# Editing an antibody Fv against Immunity protein 51

The target was Immunity protein 51 of a polymorphic toxin system, from Actinomycetes.

Target sequence (residues cited without a prefix): MSSSSPYLLVEEPTFVARFLLDPADSEESVANVDAFVDLPDASCWVLTIFTVDEVRRLLGVWRETGEVANGSYFYGVDAVIVPAPGIAVMTAAIRELVRSGDITSAGIRSEGSF

Starting Fv (heavy chain H:, light chain L:, each numbered sequentially): VH: QVQLQESGPGLVKPSETLSLTCTVSGGSVNAFRTIWGWIRQPPGKGLEWIGSIFYSEFTNYNPSLKSRVTISVDTSKNQFSLKMNSMTAADTAVYYCARSPPGIGSLLQHLRGLYFDYWGQGTLVTVSS VL: QSALTQPPSVSGAPGQRVAISCTGSSANIGAGNYVHWYQQLPRTAPKLLIYGNNKRPSGVPDRFSGSQSGTSASLVITGLQPEDEADYFCQSTDNSGYAPVFGTGTKVTVL

Here is the predicted structure of the unmutated complex.
Amino acid sequence: MSSSSPYLLVEEPTFVARFLLDPADSEESVANVDAFVDLPDASCWVLTIFTVDEVRRLLGVWRETGEVANGSYFYGVDAVIVPAPGIAVMTAAIRELVRSGDITSAGIRSEGSF
Amino acid sequence: QVQLQESGPGLVKPSETLSLTCTVSGGSVNAFRTIWGWIRQPPGKGLEWIGSIFYSEFTNYNPSLKSRVTISVDTSKNQFSLKMNSMTAADTAVYYCARSPPGIGSLLQHLRGLYFDYWGQGTLVTVSS
Amino acid sequence: QSALTQPPSVSGAPGQRVAISCTGSSANIGAGNYVHWYQQLPRTAPKLLIYGNNKRPSGVPDRFSGSQSGTSASLVITGLQPEDEADYFCQSTDNSGYAPVFGTGTKVTVL
């Protein structure tokens, strides 16, 4: 871990998750976060995790700003939606995605794939 | 208001390495979900994206340049930098640093709509023997 | 990565309307990726003019408008002014690598 890393690290037997936590958020309340999931085979999968309420809030915001066709849809192939806020809930979702193999469908490969 | 300023040598010999630095003021290079980019423009020609850096560590590079480009962040100096190896005459261009503001959704949604709202003034780099 | 195609130049008299096309492919504009436009006055850096297909940043006059359809986009300048004489570049994202791609550029000449 670098001395100035912006990540919150969660180490699990089958992956390491690096969450880019907004300084204004807490581990317990975060509702919208980018996650980098490092697997044992050295692959890295990038996804953004939202709560259902955060998706609803964003659609409402976009309706007012005109963005995303006035908030008429939410779209992101790298989006994972969870029912409740917090790093613990999001880690549990990642753990299941890794166990099932769905992480490679729910995330984008960061290594050279950009 | 965010401001960007490029600095570095104006003249580079063929085969040498270009090093440019972009100093950010009026904002933080660590600003949440902000993406920082390098773009160049050969004299009298169009714009070519070189690469971008986000989260201080994740980079995306133009595939045609990827083997010789490195972009990095120095948070203590509020700067980000471009290193480009093996310069040739074809690399003579004005080099711009630029900011892409925070996205409105997922990372992919940000990238699909990525635009640069603030640009540095540019610095001419000439590759000449 | 292929550049987006623009006409090399367009011209108009003061007060007239000019339009600049930006043609991409199914890998960028045709994939639904947004189109942005930059104005570059002589010897200056590019300046954001239109983002998100049709949105104007603060300070950009409403005589500039953008649109997108299919694999193409268009910038329209109405009420052409002498200070609009500049180069104009469109930009989108190419899905092969999610990389920014710029148009070839259009010089607008005010007659």

All structures and changes in binding were computed, not measured.

## H:p.Arg33Asn/H:p.Arg112Gln/L:p.Lys55Thr

Computationally, this mutant bound less well than the starting design, which remained the incumbent. In CDR-H1, H:Arg33 had hydrogen-bonded to Asn32 and formed a salt bridge with Asp34, whereas the shorter, neutral asparagine only grazed Asp34. H:Arg112 gave up a marginal contact with Tyr75, and L:Lys55 its packing against Glu67. Each edit removed a positive charge, but the lost salt bridge seemed the likeliest cost.

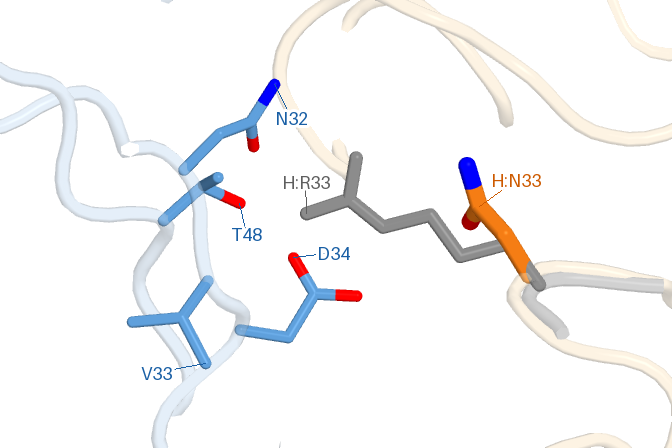
H:p.Arg33Asn near Asn32 and Asp34, with the old side chain gray, the new one orange and target residues blue. Dashes in these pictures mark polar contacts in a single prediction; only those that persist from model to model count as bonds in the text.

## H:p.Phe54Tyr/H:p.Ile104Lys/H:p.Leu114Pro

Per the model, these edits probably impaired recognition severely. No reliable pose emerged, so there were no new contacts to read. H:Ile104 in CDR-H3 had lain against Trp62 and Glu67, while H:Phe54 had only brushed Phe114 and H:Leu114 had no consistent contact. A charge beside the tryptophan or a proline constraining CDR-H3 could each have been responsible.

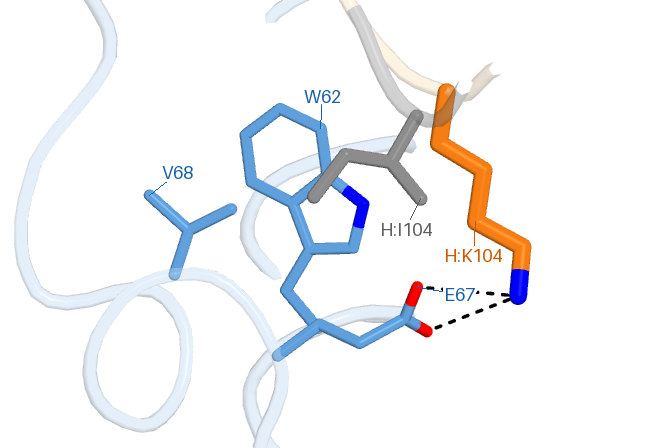
H:p.Ile104Lys with Trp62, Glu67 and Val68.

## H:p.Arg33Pro/H:p.Tyr55His/H:p.Leu111Tyr

Built from the incumbent, this mutant was predicted to be a far weaker binder, and it too could not be placed with confidence. Proline could not supply the polar bonds of H:Arg33. Histidine offered a smaller, more polar ring where H:Tyr55 had covered Leu20, Asp34 and Phe36, and tyrosine added bulk where H:Leu111 had met Phe114. Disturbing all three sites at once was presumably too much.

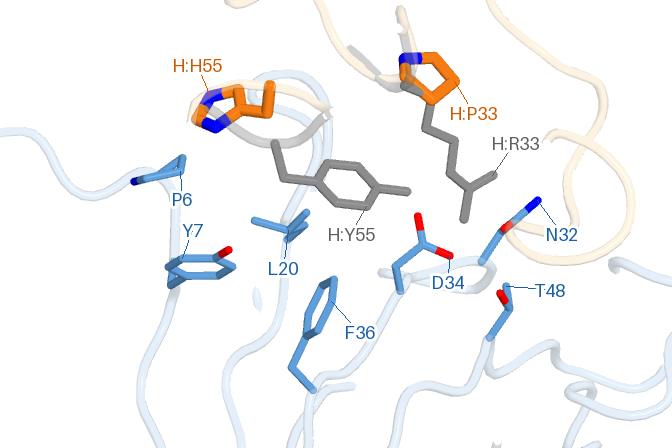
H:p.Tyr55His and H:p.Arg33Pro, laid onto the earlier design's pose, with Leu20, Asn32, Asp34 and Phe36.

## H:p.Tyr55Phe/H:p.Thr59Asn

When these CDR-H2 edits were introduced, the modelled complex was tighter, and the mutant became the incumbent. Losing the hydroxyl at H:55 removed a hydrogen bond to Asp34, and the ring now lay against Pro6, Tyr7 and Leu20. H:Asn59 just reached Gly112, where threonine had made no stable contact.

The neighbours adjusted too: H:Phe54 gained Leu20, H:Glu57 gained Phe36, and H:Phe58 exchanged Phe36 for Ile108. Better nonpolar packing across the loop may have outweighed the lost bond, though neither edit was tested alone.

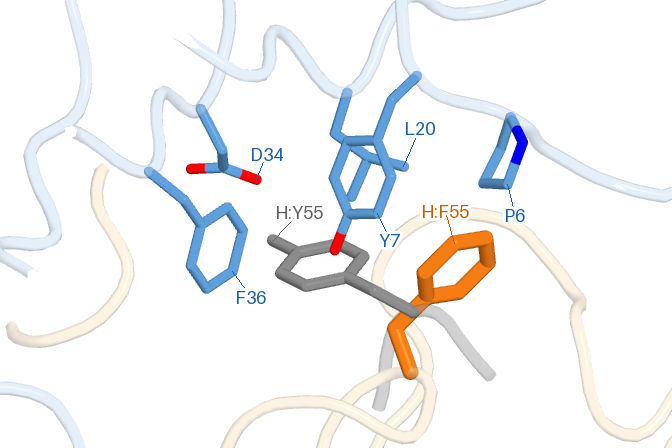
H:p.Tyr55Phe with Pro6, Tyr7, Leu20, Asp34 and Phe36.

## H:p.Glu57Tyr/H:p.Leu107Tyr

Swapped into the incumbent, this pair impaired predicted binding and was dropped. The Fv docked differently. H:Glu57 had formed a salt bridge with Arg18 and touched Tyr7 and Phe36, but its replacement lay against Leu20, Asp22 and Pro23. H:107 traded backbone hydrogen bonds to Thr48 and Asp78 for one to Asp34, and packed on Phe114 instead of Ile108. The lost bonds may have been what held the original orientation.

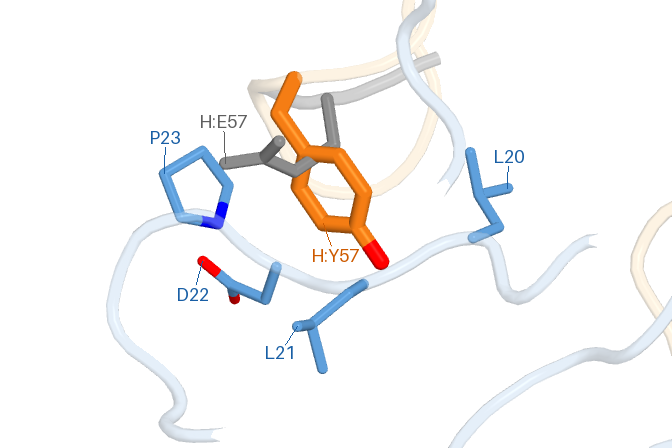
H:p.Glu57Tyr, with the old binder laid onto the new pose, beside Leu20, Asp22 and Pro23.

## H:p.Ser56Ala/H:p.Phe58Leu/H:p.Ile104Gln

In the calculations, this mutant compared favorably with the incumbent and replaced it. Neither residue at H:56 engaged the target. H:Leu58 kept the phenylalanine's contact with Ser110 and exchanged Ile108 for Phe114. H:Gln104 retained a backbone hydrogen bond to Asn32 and packing on the target's helical Leu58, but left Trp62.

Elsewhere, H:Leu107 gained Phe114 while losing its bond to Thr48, and H:Glu57 lost its packing on Tyr7. These exchanges did not readily explain the gain, but they suggested that H:104 need not be hydrophobic.

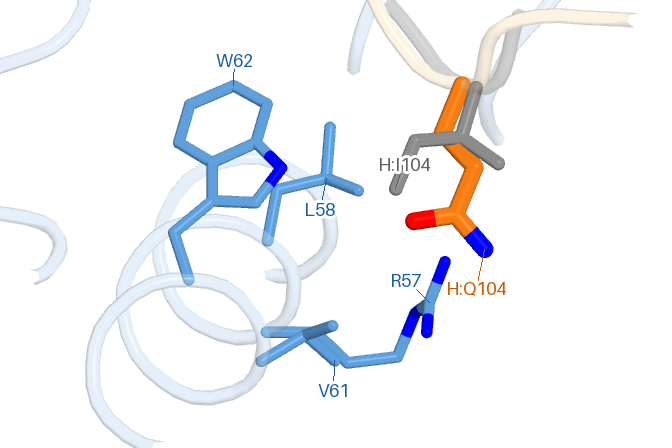
H:p.Ile104Gln with the target's Arg57, Leu58, Val61 and Trp62.

## H:p.Glu57Ala/H:p.Ser106Tyr

The model indicated that these edits probably damaged recognition badly, leaving no trustworthy pose. Alanine removed the carboxylate that had bonded to Tyr7 and Arg18. H:Ser106 had fitted against Phe50 while hydrogen-bonding to Asp78, a spot where tyrosine may simply have been too large. Polar anchors in both CDR-H2 and CDR-H3 were altered together, so their costs could not be separated.

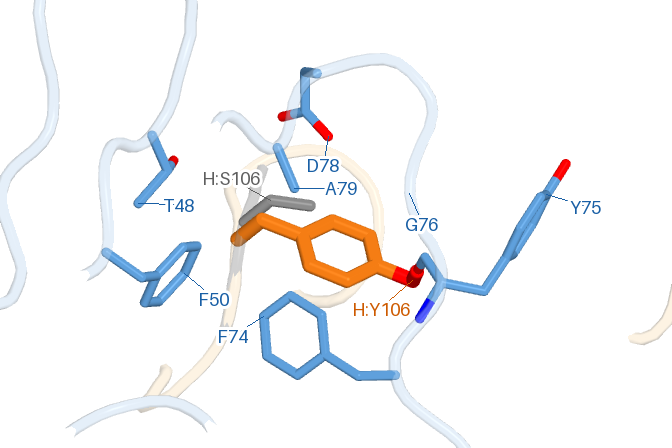
H:p.Ser106Tyr with Thr48, Phe50, Phe74 and Asp78.

## H:p.Asn30Leu/H:p.Ser106His/H:p.Gln109Leu

This mutant of the incumbent was computed to be much the weaker binder. H:Leu30 found a new contact with Ser4. H:His106 kept Phe50 and the bond to Asp78, adding Thr48, Phe74 and a hydrogen bond to the Tyr75 backbone. However, H:Gln109 had made its own bond to that backbone while lying along Phe74, Tyr75 and Gly76. Leucine, with no side-chain amide, turned to Trp62 instead. Framework H:Lys66 also lost its bond to Ser113.

The histidine's extra contacts evidently did not compensate, and its bulk may have crowded this pocket.

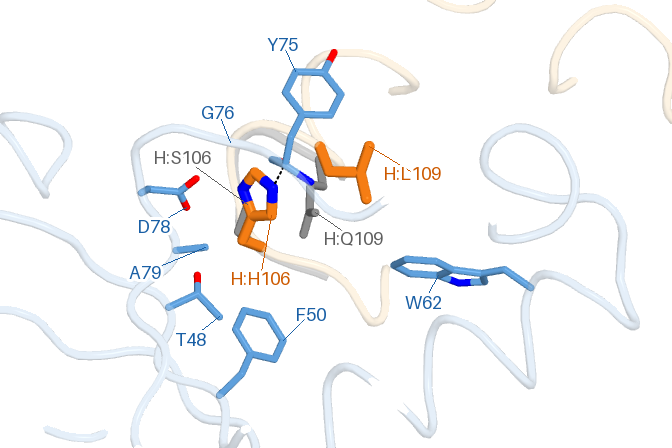
H:p.Ser106His and H:p.Gln109Leu with Phe50, Trp62, Tyr75 and Asp78.

## H:p.Phe54Arg/H:p.Leu108Ile

With these edits, the predicted complex was tighter, and both were carried forward. H:Ile108 preserved the backbone hydrogen bond to Asp78 and the packing on Asp78 and the target's Ile108, and added Val77. H:Arg54 only skimmed Asp34, as phenylalanine had, while H:Phe32 picked up Leu21. The β-branched isoleucine may have fitted the surface more closely, and the arginine may have benefited from the nearby negative charge, although it formed no salt bridge.

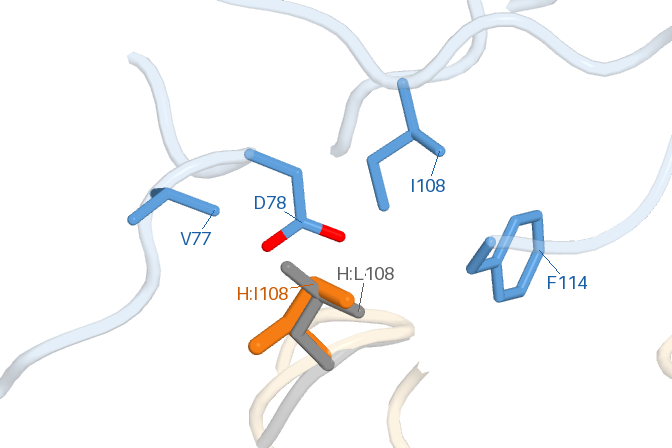
H:p.Leu108Ile with the target's Val77, Asp78, Ile108 and Phe114.

## H:p.Phe55Tyr/H:p.Gly113Asn

Placed in the incumbent, these edits weakened modelled binding. H:Phe55 by now covered Leu20, Asp34 and Phe36, and the restored tyrosine kept only Leu20. H:Asn113 grazed Glu67, which glycine had not engaged. New contacts of H:Ser106 with Thr48 and L:Lys55 with Thr65 were not enough. Poorer ring packing was one plausible cause, and the loss of a flexible CDR-H3 glycine another.

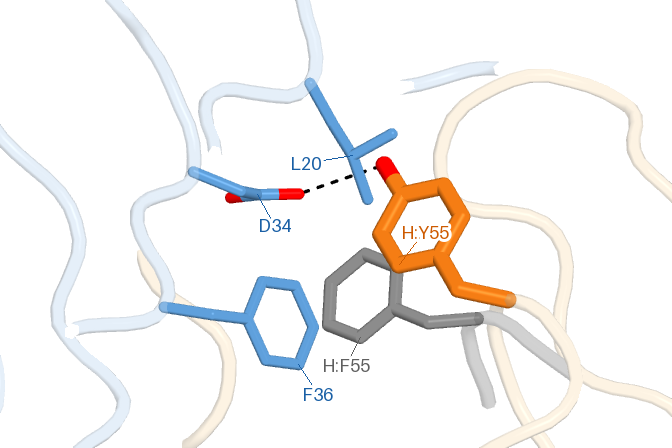
H:p.Phe55Tyr with Leu20, Asp34 and Phe36.

## H:p.Leu111Ser/L:p.Gly97Trp

Computationally, this mutant bound far less well than the incumbent. H:Leu111 had packed against the C-terminal Phe114, and L:Gly97 in CDR-L3 had lightly touched it. Neither replacement held any contact. H:Leu107 lost Phe114 too, although H:Glu57 gained packing on it and on Tyr7. The hydrophobic cradle around that ring appeared to have come apart, through the smaller serine, the bulky tryptophan or both.

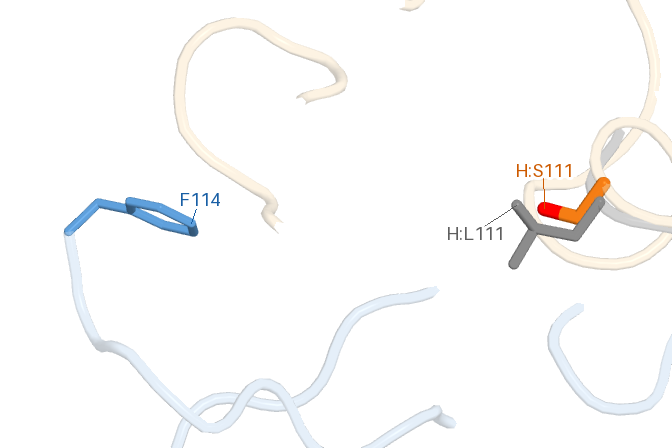
H:p.Leu111Ser with Phe114.

## H:p.Phe55Tyr/H:p.Gly103His/H:p.Gly113Asn

According to the model, this combination probably impaired recognition, and the incumbent stood. This time H:Tyr55 packed on Leu20 and Asp34 and hydrogen-bonded to Asp34, but it still missed Phe36. H:His103 and H:Asn113 made only glancing contacts with Trp62 and Glu67, respectively. Recovering the hydrogen bond was thus insufficient, though the glycine edits again prevented a clean verdict on tyrosine.

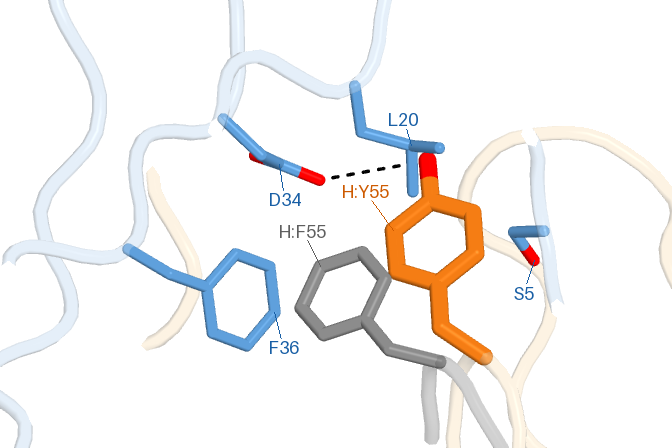
H:p.Phe55Tyr with Ser5, Leu20, Asp34 and Phe36.

## H:p.Arg33Ser/H:p.Glu57Thr

Made from the incumbent, this mutant was expected to bind far more weakly. Both salt bridges vanished: H:Ser33 no longer engaged Asn32 or Asp34, and H:Thr57 lay against Pro6 instead of Tyr7, Arg18 and Phe36. H:Leu58 lost Val46, and H:Gln109 lost Phe74 and its bond to Tyr75. Gains by H:Ser106 at Thr48 and H:Leu107 at Thr48 and Phe36 did not make up for this. The charged pair probably helped position the whole interface.

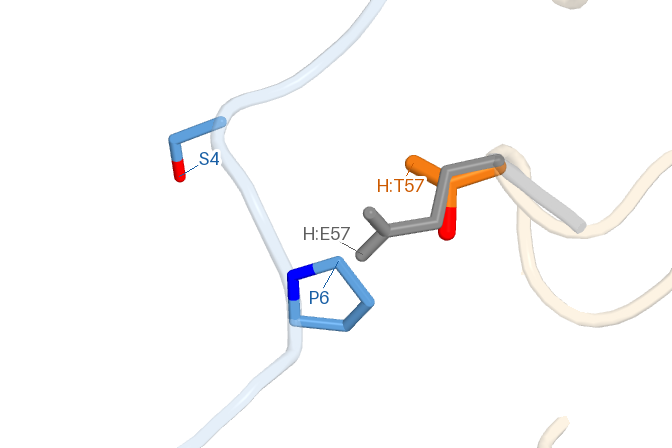
H:p.Glu57Thr, with the old binder laid onto the new pose, beside Ser4 and Pro6.

## H:p.Arg54Gly/H:p.Phe55Ile

Once these edits were introduced, the computed complex was weaker, so they were not kept. Glycine gave up the arginine's faint contact with Asp34, and H:Ile55 reached Leu20 but neither Asp34 nor Phe36. H:Ala56 gained Tyr7 and H:Leu107 a backbone bond to Thr48, yet the unedited H:Glu57 lost Tyr7, Arg18 and Phe36. Removing the ring or loosening the backbone probably shifted CDR-H2.

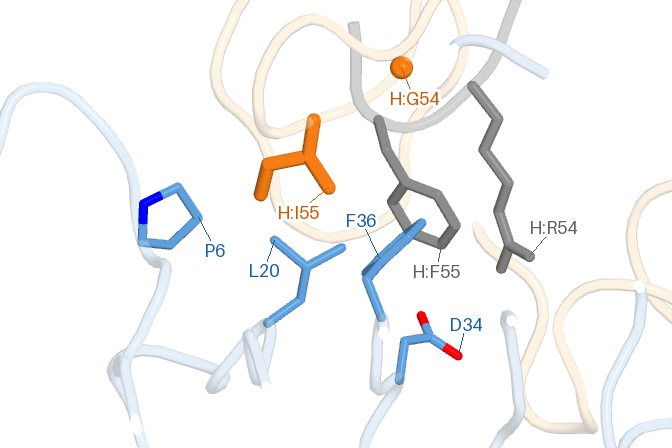
H:p.Phe55Ile and H:p.Arg54Gly with Pro6, Leu20, Asp34 and Phe36.

## What the predictions favor

The best design carried H:p.Phe54Arg/H:p.Tyr55Phe/H:p.Ser56Ala/H:p.Phe58Leu/H:p.Thr59Asn/H:p.Ile104Gln/H:p.Leu108Ile. It was predicted to bind far better than the starting Fv, with a confidently modelled interface.

Final sequence: VH: QVQLQESGPGLVKPSETLSLTCTVSGGSVNAFRTIWGWIRQPPGKGLEWIGSIRFAELNNYNPSLKSRVTISVDTSKNQFSLKMNSMTAADTAVYYCARSPPGQGSLIQHLRGLYFDYWGQGTLVTVSS VL: QSALTQPPSVSGAPGQRVAISCTGSSANIGAGNYVHWYQQLPRTAPKLLIYGNNKRPSGVPDRFSGSQSGTSASLVITGLQPEDEADYFCQSTDNSGYAPVFGTGTKVTVL

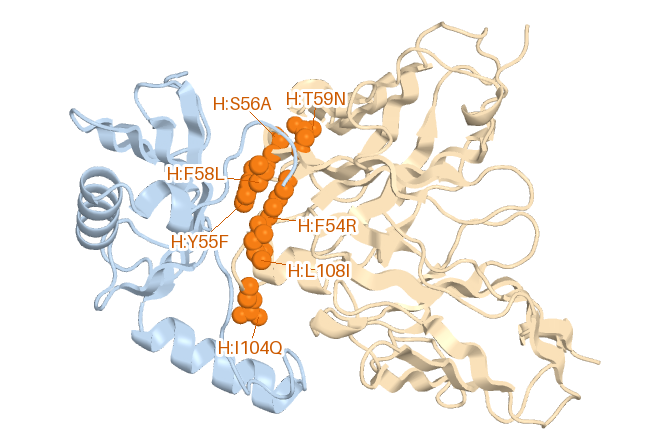
The final complex, with the target pale blue, the binder pale orange and side chains that differ from the start as orange spheres.

Although edits were always tested in groups, the predictions favored a consistent arrangement. On the target's strands, they favored opposite charges, H:Arg33 for Asp34 and H:Glu57 for Arg18, with a nonpolar ring at H:55 spanning Leu20 and Phe36. In CDR-H3, they favored a small hydrogen-bonding residue at H:106, backbone bonds from H:107 and H:108 to Asp78, a branched aliphatic side chain at H:108, and glutamine at H:109 against the Tyr75 backbone. Phe114 was best served by hydrophobic partners, namely H:Leu107, H:Leu111 and L:Tyr98.

The predictions disfavored mutants that broke either salt bridge, put a ring at H:106, stripped the packing around Phe114 or replaced glycines in the CDR3 loops. New contacts elsewhere did not repay those changes.